# Shaping a minibinder for an alphaproteobacterial HIT protein

The starting design is a helical minibinder of 87 residues, resting on a HIT domain-containing protein from Alphaproteobacteria with two helices and a short C-terminal tail. Nothing here has been tested at the bench: structures and effects on binding alike are a model's predictions.

Target: MDRRLLDVSYPVVELETAVVRLWRDFTHPGRALLIPLAEVREIHDLEAEDYFLLMAELRRLSRVLARLYQADKMNLACFGNQVPWLHWHVIPRRRDDAQWPLSVWEELPDPSPVDDEVLAEHAERLHWALLDDDGEMS

Starting design: MTAKERVVDSFHQALLAAKWEIAGRRRRISPEQQARELAEAFQRLFGEALAEARRARLSPRETEELIEEAKEIYESAWDLLMFPGQV

Modelled complex:
Amino acid sequence: MDRRLLDVSYPVVELETAVVRLWRDFTHPGRALLIPLAEVREIHDLEAEDYFLLMAELRRLSRVLARLYQADKMNLACFGNQVPWLHWHVIPRRRDDAQWPLSVWEELPDPSPVDDEVLAEHAERLHWALLDDDGEMS
Amino acid sequence: MTAKERVVDSFHQALLAAKWEIAGRRRRISPEQQARELAEAFQRLFGEALAEARRARLSPRETEELIEEAKEIYESAWDLLMFPGQV
């Protein structure tokens, strides 16, 4: 896995087709990365089965984060200009957040990193919430 | 964890902490100054890591691996500092 992805984030859990990591800068608490286990560059480089499983995991992560962080909106983005390996940003947004209604990439604020104790608490809650959602029949 | 892994991890965490401290002043210091401060932090922390490697009696092969990992860690930290928000 690209070291830059590891260095900006904190581990949460490995799902069937991807890992989930929390972004260390808490300007938008609950911002997460979904990183496929398959090291591909583009979404169209995934085998069809991996693509469908990944999209299901993306949907589940978005739903869980929206609940945990009481999001007014979810922002989902996939770029790759700096880190070319396929990964999603999954970002809970609130109307009172620092950058509303702009994207998190516009007018970057000073960073607000949190220590590992805070990250571990949030990671544990997210991990448990993902397990609970996986067990829910809807 | 092996002794080499502990030395690399300690170096890694310390360098990332330095990067975050520099980034918190991003608007107050030039990109040139930011890069200079990270390089200075790297030089100090890398020297400390090599001293620890000697105390732990790492083999020449393990020390070579440590050096390569430290360079990769520095390059990553530099890229993240110089191109913020671009991940």

The binder's helix 3 lies against Arg3, Arg4, Asp7 and Val8 in the target's N-terminal helix. Helix 1 also meets Asp7 and reaches the target's loop from Leu108 to Pro113, while the tail approaches the target's Trp23, Gln82, His89 and Trp105. Each design is made from the current lead, the best so far, and compared with it.

## Helices 1 and 3

What happens with leucine in place of the binder's Glu72 and arginine in place of Leu80? The pair is predicted to be strongly deleterious, and no reliable pose emerges. Glu72 only grazes the target's Arg3, but Leu80 nestles against its Arg4 and Val8. Arginine there would plausibly spoil a nonpolar contact and put like charges together.

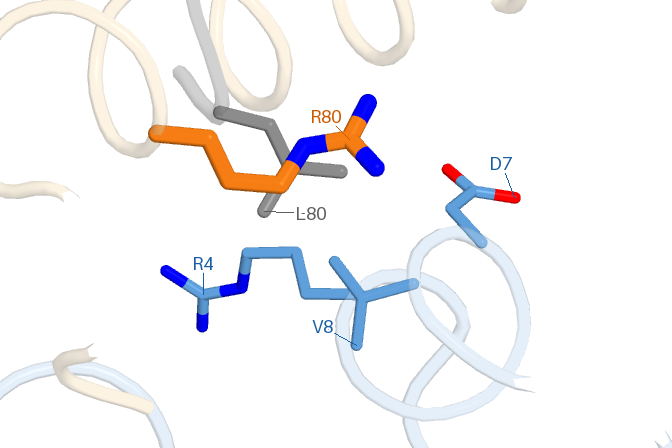
Arginine in place of Leu80 near the target's Arg4, Asp7 and Val8, with the old side chain gray, the new one orange and target residues blue. These views use one predicted model apiece and draw its polar contacts as dashes; some don't hold up in repeat predictions, and the text doesn't count them.

What about isoleucine in place of Ala23, with phenylalanine in place of Leu80? Predicted affinity falls steeply, and again the binder cannot be placed with confidence. Ala23 just brushes the target's Pro111. Both changes add nonpolar bulk, so crowding is a possible cause at either site.

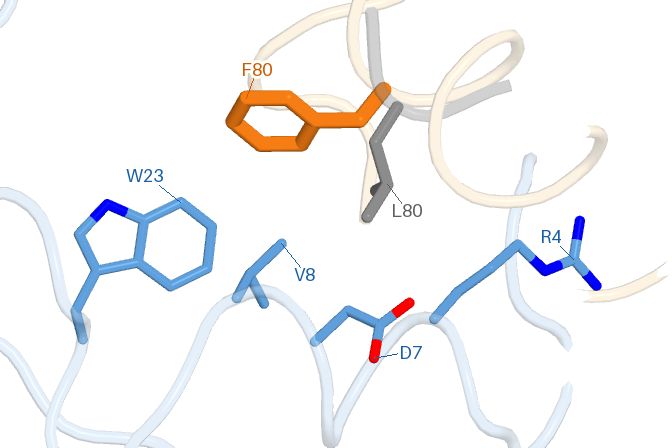
Phenylalanine in place of Leu80 near the target's Arg4, Asp7, Val8 and Trp23.

How does helix 1 take tyrosine in place of His12 and methionine in place of Trp20? The design is computed to be unfavorable. Tyrosine keeps the hydrogen bond to the target's Asp7 and leans on it, while the binder's Leu16 loses that contact. Tryptophan covers the target's Pro111 and Pro113, but methionine reaches only Pro113. A broad aromatic face probably suits proline rings better.

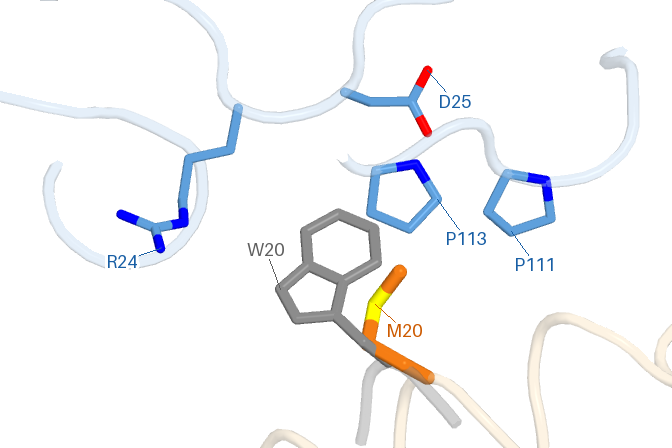
Methionine in place of Trp20 near the target's Arg24, Asp25, Pro111 and Pro113.

And leucine in place of Phe46, with aspartate in place of Ser76? These changes are predicted to be beneficial. Position 46, in helix 2, makes no lasting target contact either way. Ser76 touches the target's Arg3 and hydrogen-bonds to Asp7; aspartate gives up that bond, lies against Arg3 and Arg4, and forms a salt bridge with Arg3. The binder's His12 also settles onto Arg3. Charge pairing is the likely reason, though Leu46 may contribute. Both changes pass into the new current lead.

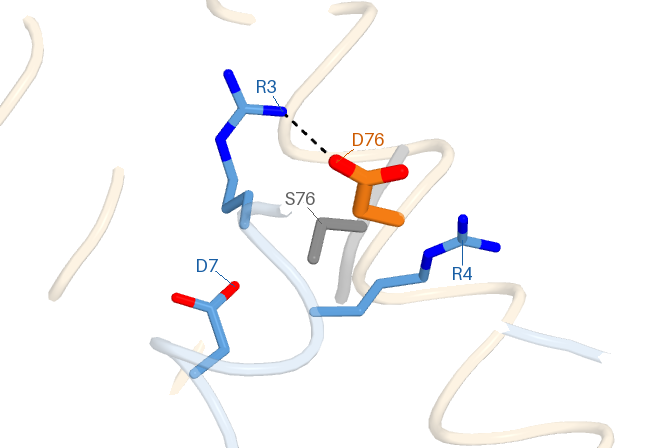
Aspartate in place of Ser76 near the target's Arg3, Arg4 and Asp7.

## Helix 1 and the loops

Does serine in place of the binder's Gly24 matter? It is predicted to be neutral. Glycine skims the target's Pro111, and serine skims Asp110 as well, without forming a firm contact. Glycine stays.

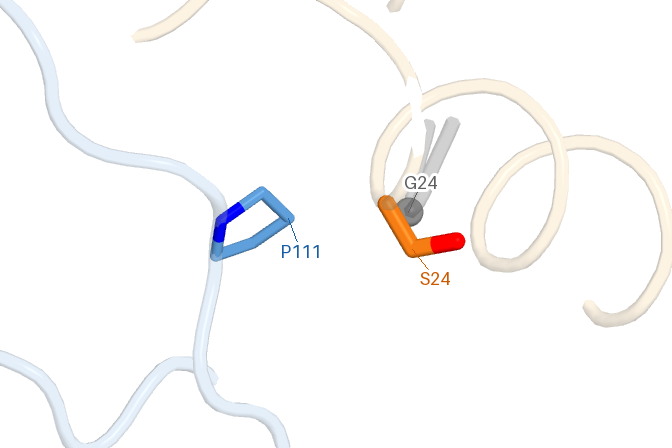
Serine in place of Gly24 near the target's Pro111.

What follows from lysine in place of Leu16 and tyrosine in place of Arg27? The combination is predicted to be very harmful. Lysine rests on the target's Asp7 as leucine does, gaining no salt bridge. Tyrosine trades arginine's packing and salt bridge with the target's Asp110 for a hydrogen bond to the Leu108 backbone. The binder's Glu72, which pairs with Arg3 in the current lead, loses that bridge too. Letting go of Asp110 may account for part of the cost.

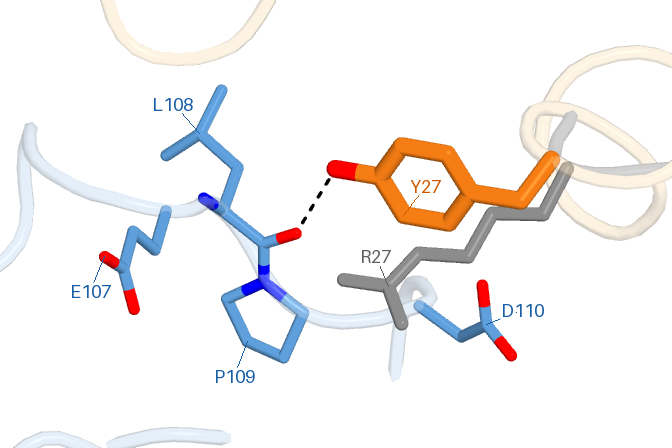
Tyrosine in place of Arg27 near the target's Glu107, Leu108, Pro109 and Asp110.

How about threonine in place of Arg27, with glutamine in place of the binder's Val87? Predicted affinity holds about steady. Threonine loses the salt bridge but holds the target's Asp110 through side-chain and backbone hydrogen bonds. Glutamine leaves the target's Val8, stays on Trp23, and exchanges a backbone hydrogen bond with His89 for one with the target's Gly80. The bridge from the binder's Glu72 to Arg3 lapses again. Gains and losses may cancel, and neither change is kept.

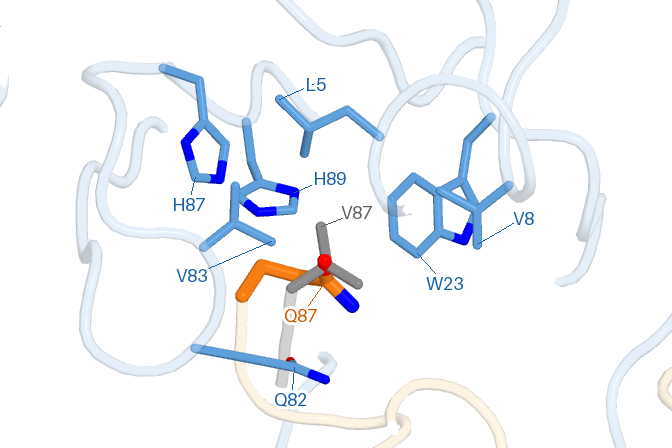
Glutamine in place of Val87 near the target's Leu5, Val8, Trp23, Gln82, Val83, His87 and His89.

What does threonine in place of the binder's Ser59 do? It is predicted to be harmless, with no gain either. Neither residue makes a steady target contact from this loop, and the current lead stands.

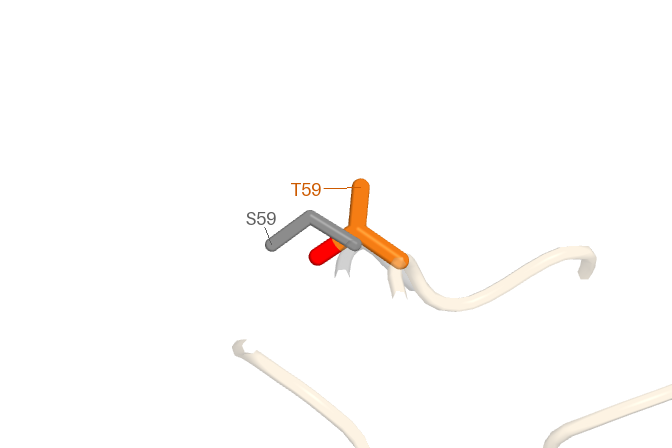
Threonine in place of Ser59, with no target residue close enough to draw.

## The tail and helix 3

What comes of phenylalanine in place of Leu80 together with asparagine in place of the binder's Phe83? Predicted affinity falls sharply. The new ring keeps the target's Val8 but loses Arg4, while position 83 remains at the fringe of Gln82. Next door, the binder's Asp79 loses its packing and salt bridge with Arg4 and a backbone hydrogen bond to Gln82. The larger ring may be unseating the end of helix 3.

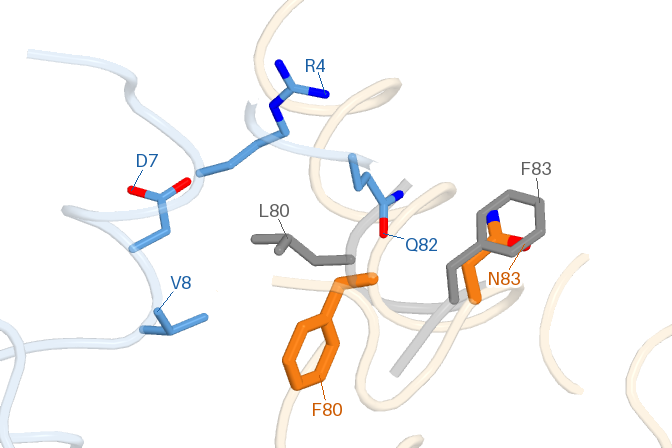
Phenylalanine in place of Leu80 and asparagine in place of Phe83 near the target's Arg4, Asp7, Val8 and Gln82.

Where do serine in place of Arg27 and arginine in place of Gln86 take the binder? Together they are computed to be favorable. Serine, like threonine, hydrogen-bonds to the target's Asp110, so a salt bridge seems dispensable there. Gln86 rests on the target's Gln82, whereas arginine lies against the target's Phe79 and Trp105 and makes a backbone hydrogen bond to His89. Aromatic rings are good partners for arginine's flat, charged end, which may offset the binder's Val87 losing Val8 and His89. The credit cannot be divided, and both changes join the current lead.

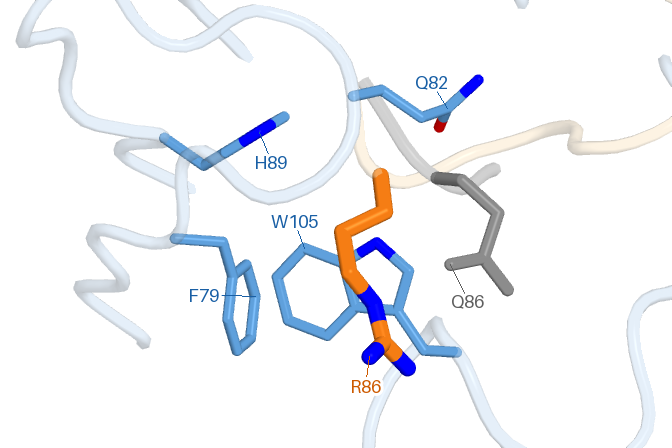
Arginine in place of Gln86 near the target's Phe79, Gln82, His89 and Trp105.

Does phenylalanine in place of Leu66 make a difference? The change is predicted to be neutral. This part of helix 3 has no sustained contact with the target before or after, and leucine is retained.

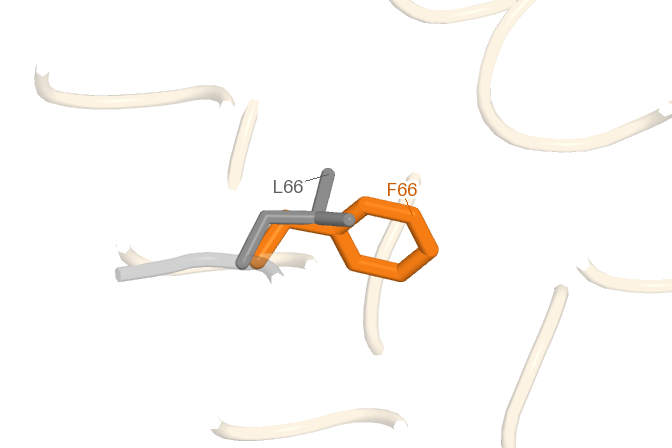
Phenylalanine in place of Leu66, with no target residue near enough to show.

What is the effect of valine in place of the binder's Asp79 and lysine in place of Arg86? It is predicted to be severely deleterious. Valine cannot reproduce aspartate's salt bridge with the target's Arg4 or its hydrogen bond to Gln82. Lysine keeps the charge but leaves the target's Phe79 and His89, hardly reaching Trp105. The tail also loses backbone hydrogen bonds to Gln82, and a new bridge from the binder's Asp76 to Arg4 does not rescue the design. Positive charge alone appears insufficient to seat residue 86.

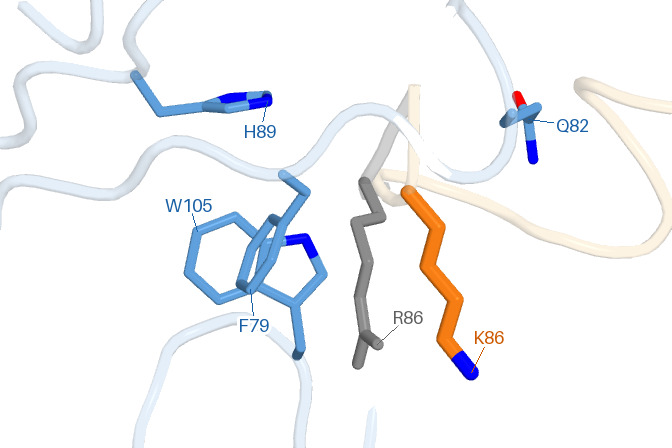
Lysine in place of Arg86 near the target's Phe79, Gln82, His89 and Trp105.

And glutamine in place of Glu72, with threonine in place of Pro84? This design is predicted to be harmful. Uncharged glutamine loses the salt bridge to the target's Arg3, and threonine draws back from the target's Leu108, where proline sits snugly. The tail sheds backbone hydrogen bonds to the target's Gln82 and Arg31, perhaps because proline's rigidity helps position it.

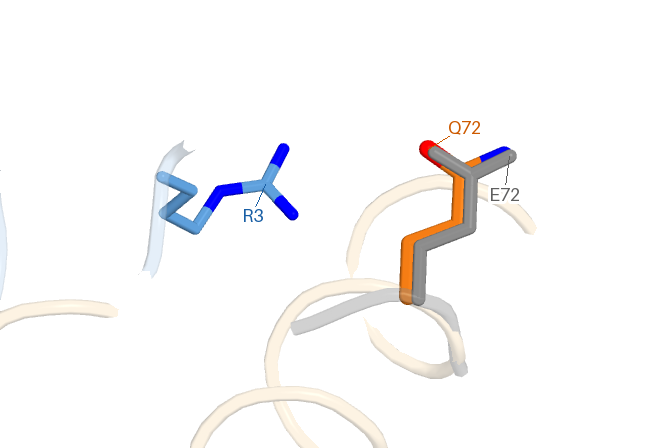
Glutamine in place of Glu72 near the target's Arg3.

What about phenylalanine in place of Arg86, on its own? Predicted affinity rises. Residue 86 leaves the target's Phe79 and Trp105 for a pocket lined by the target's Arg4, Leu5, Val8, Trp23, Val83, His87 and His89. The binder's Val87 moves off Leu5 and Trp23 onto Phe79, and its backbone pairs with that of the target's Asn81 and Gln82. This single change earns the credit, probably by burying a ring in a largely nonpolar hollow, and it enters the current lead.

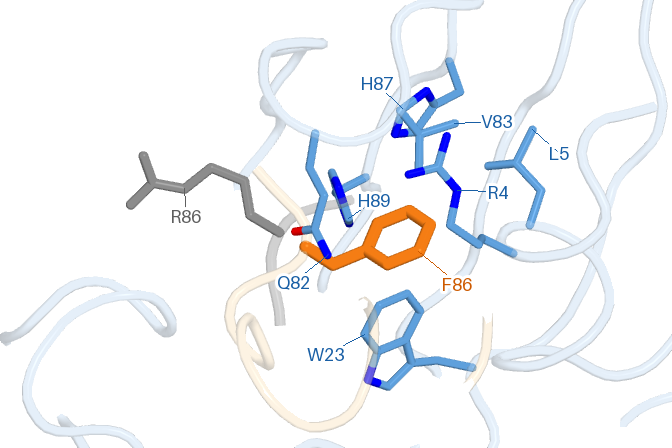
Phenylalanine in place of Arg86 near the target's Arg4, Leu5, Trp23, Gln82, Val83, His87 and His89.

## Helix 3 and the target's N-terminal helix

How do tyrosine in place of Glu72 and aspartate in place of Leu80 fare? They are computed to be highly unfavorable. Tyrosine gives up the bridge to the target's Arg3. Aspartate, despite its charge, loses the target's Arg4 and scarcely meets Val8. The binder's Asp76 and Asp79 also loosen their packing on the arginines. Position 80 seems to need a nonpolar fit more than an opposite charge.

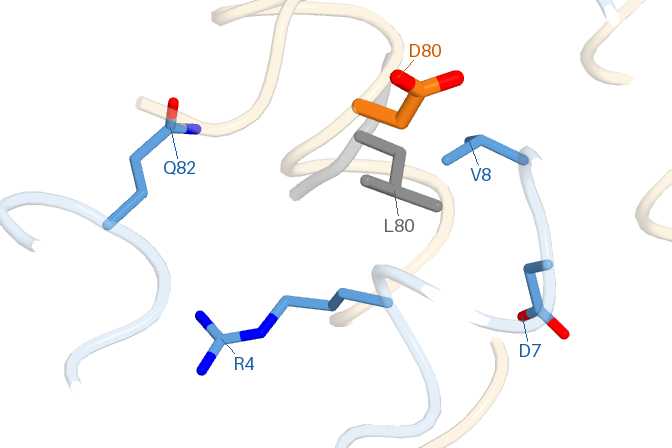
Aspartate in place of Leu80 near the target's Arg4, Asp7, Val8 and Gln82.

What happens with glutamate in place of the binder's Asp79 and arginine in place of Leu80? Predicted affinity falls a long way, and no dependable pose is found. Asp79 holds the target's Arg4 and Gln82, and Leu80 sits on Arg4 and Val8. Glutamate preserves the charge, so suspicion rests more on arginine, though the extra length at 79 could matter too.

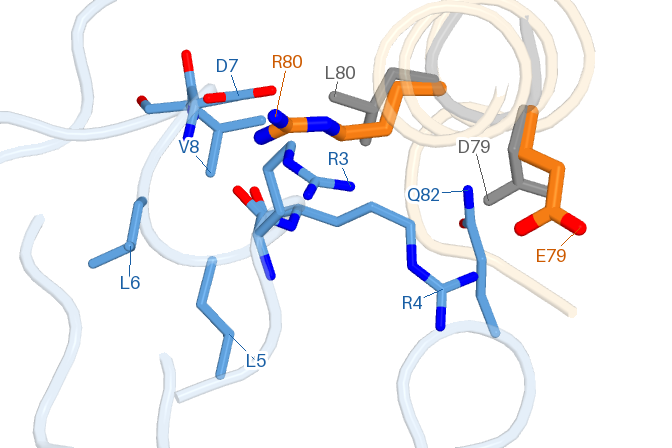
Glutamate in place of Asp79 and arginine in place of Leu80, laid onto the current lead's pose near the target's Arg3 through Val8 and Gln82.

## What this target wants

The best design carries leucine in place of Phe46, aspartate in place of Ser76, serine in place of Arg27 and phenylalanine in place of the original Gln86. It is predicted to be far more favorable than the start, with a confidently modelled interface.

Best design: MTAKERVVDSFHQALLAAKWEIAGRRSRISPEQQARELAEAFQRLLGEALAEARRARLSPRETEELIEEAKEIYEDAWDLLMFPGFV

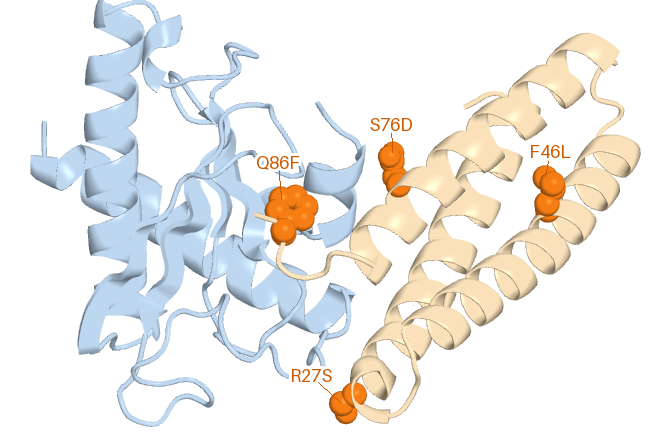
The whole final complex, with the target pale blue, the binder pale orange and side chains that differ from the start as orange spheres.

The predictions favor acidic side chains at binder positions 72, 76 and 79, facing the target's Arg3 and Arg4, with leucine at 80 against Arg4 and Val8. In the tail, they favor phenylalanine at 86 in the pocket by the target's Trp23 and His89, and keeping proline at 84 against Leu108. On helix 1, Trp20 suits the target's Pro111 and Pro113, and a small hydroxyl side chain at 27 can hold Asp110. The changes tried at binder positions 24, 59 and 66 offer no predicted gain.

The predictions argue against removing the acids on helix 3, shrinking Trp20, and above all putting charge or an aromatic ring at 80. Each of these was tried only alongside another change, but every design that replaces Leu80 is predicted to bind far more weakly.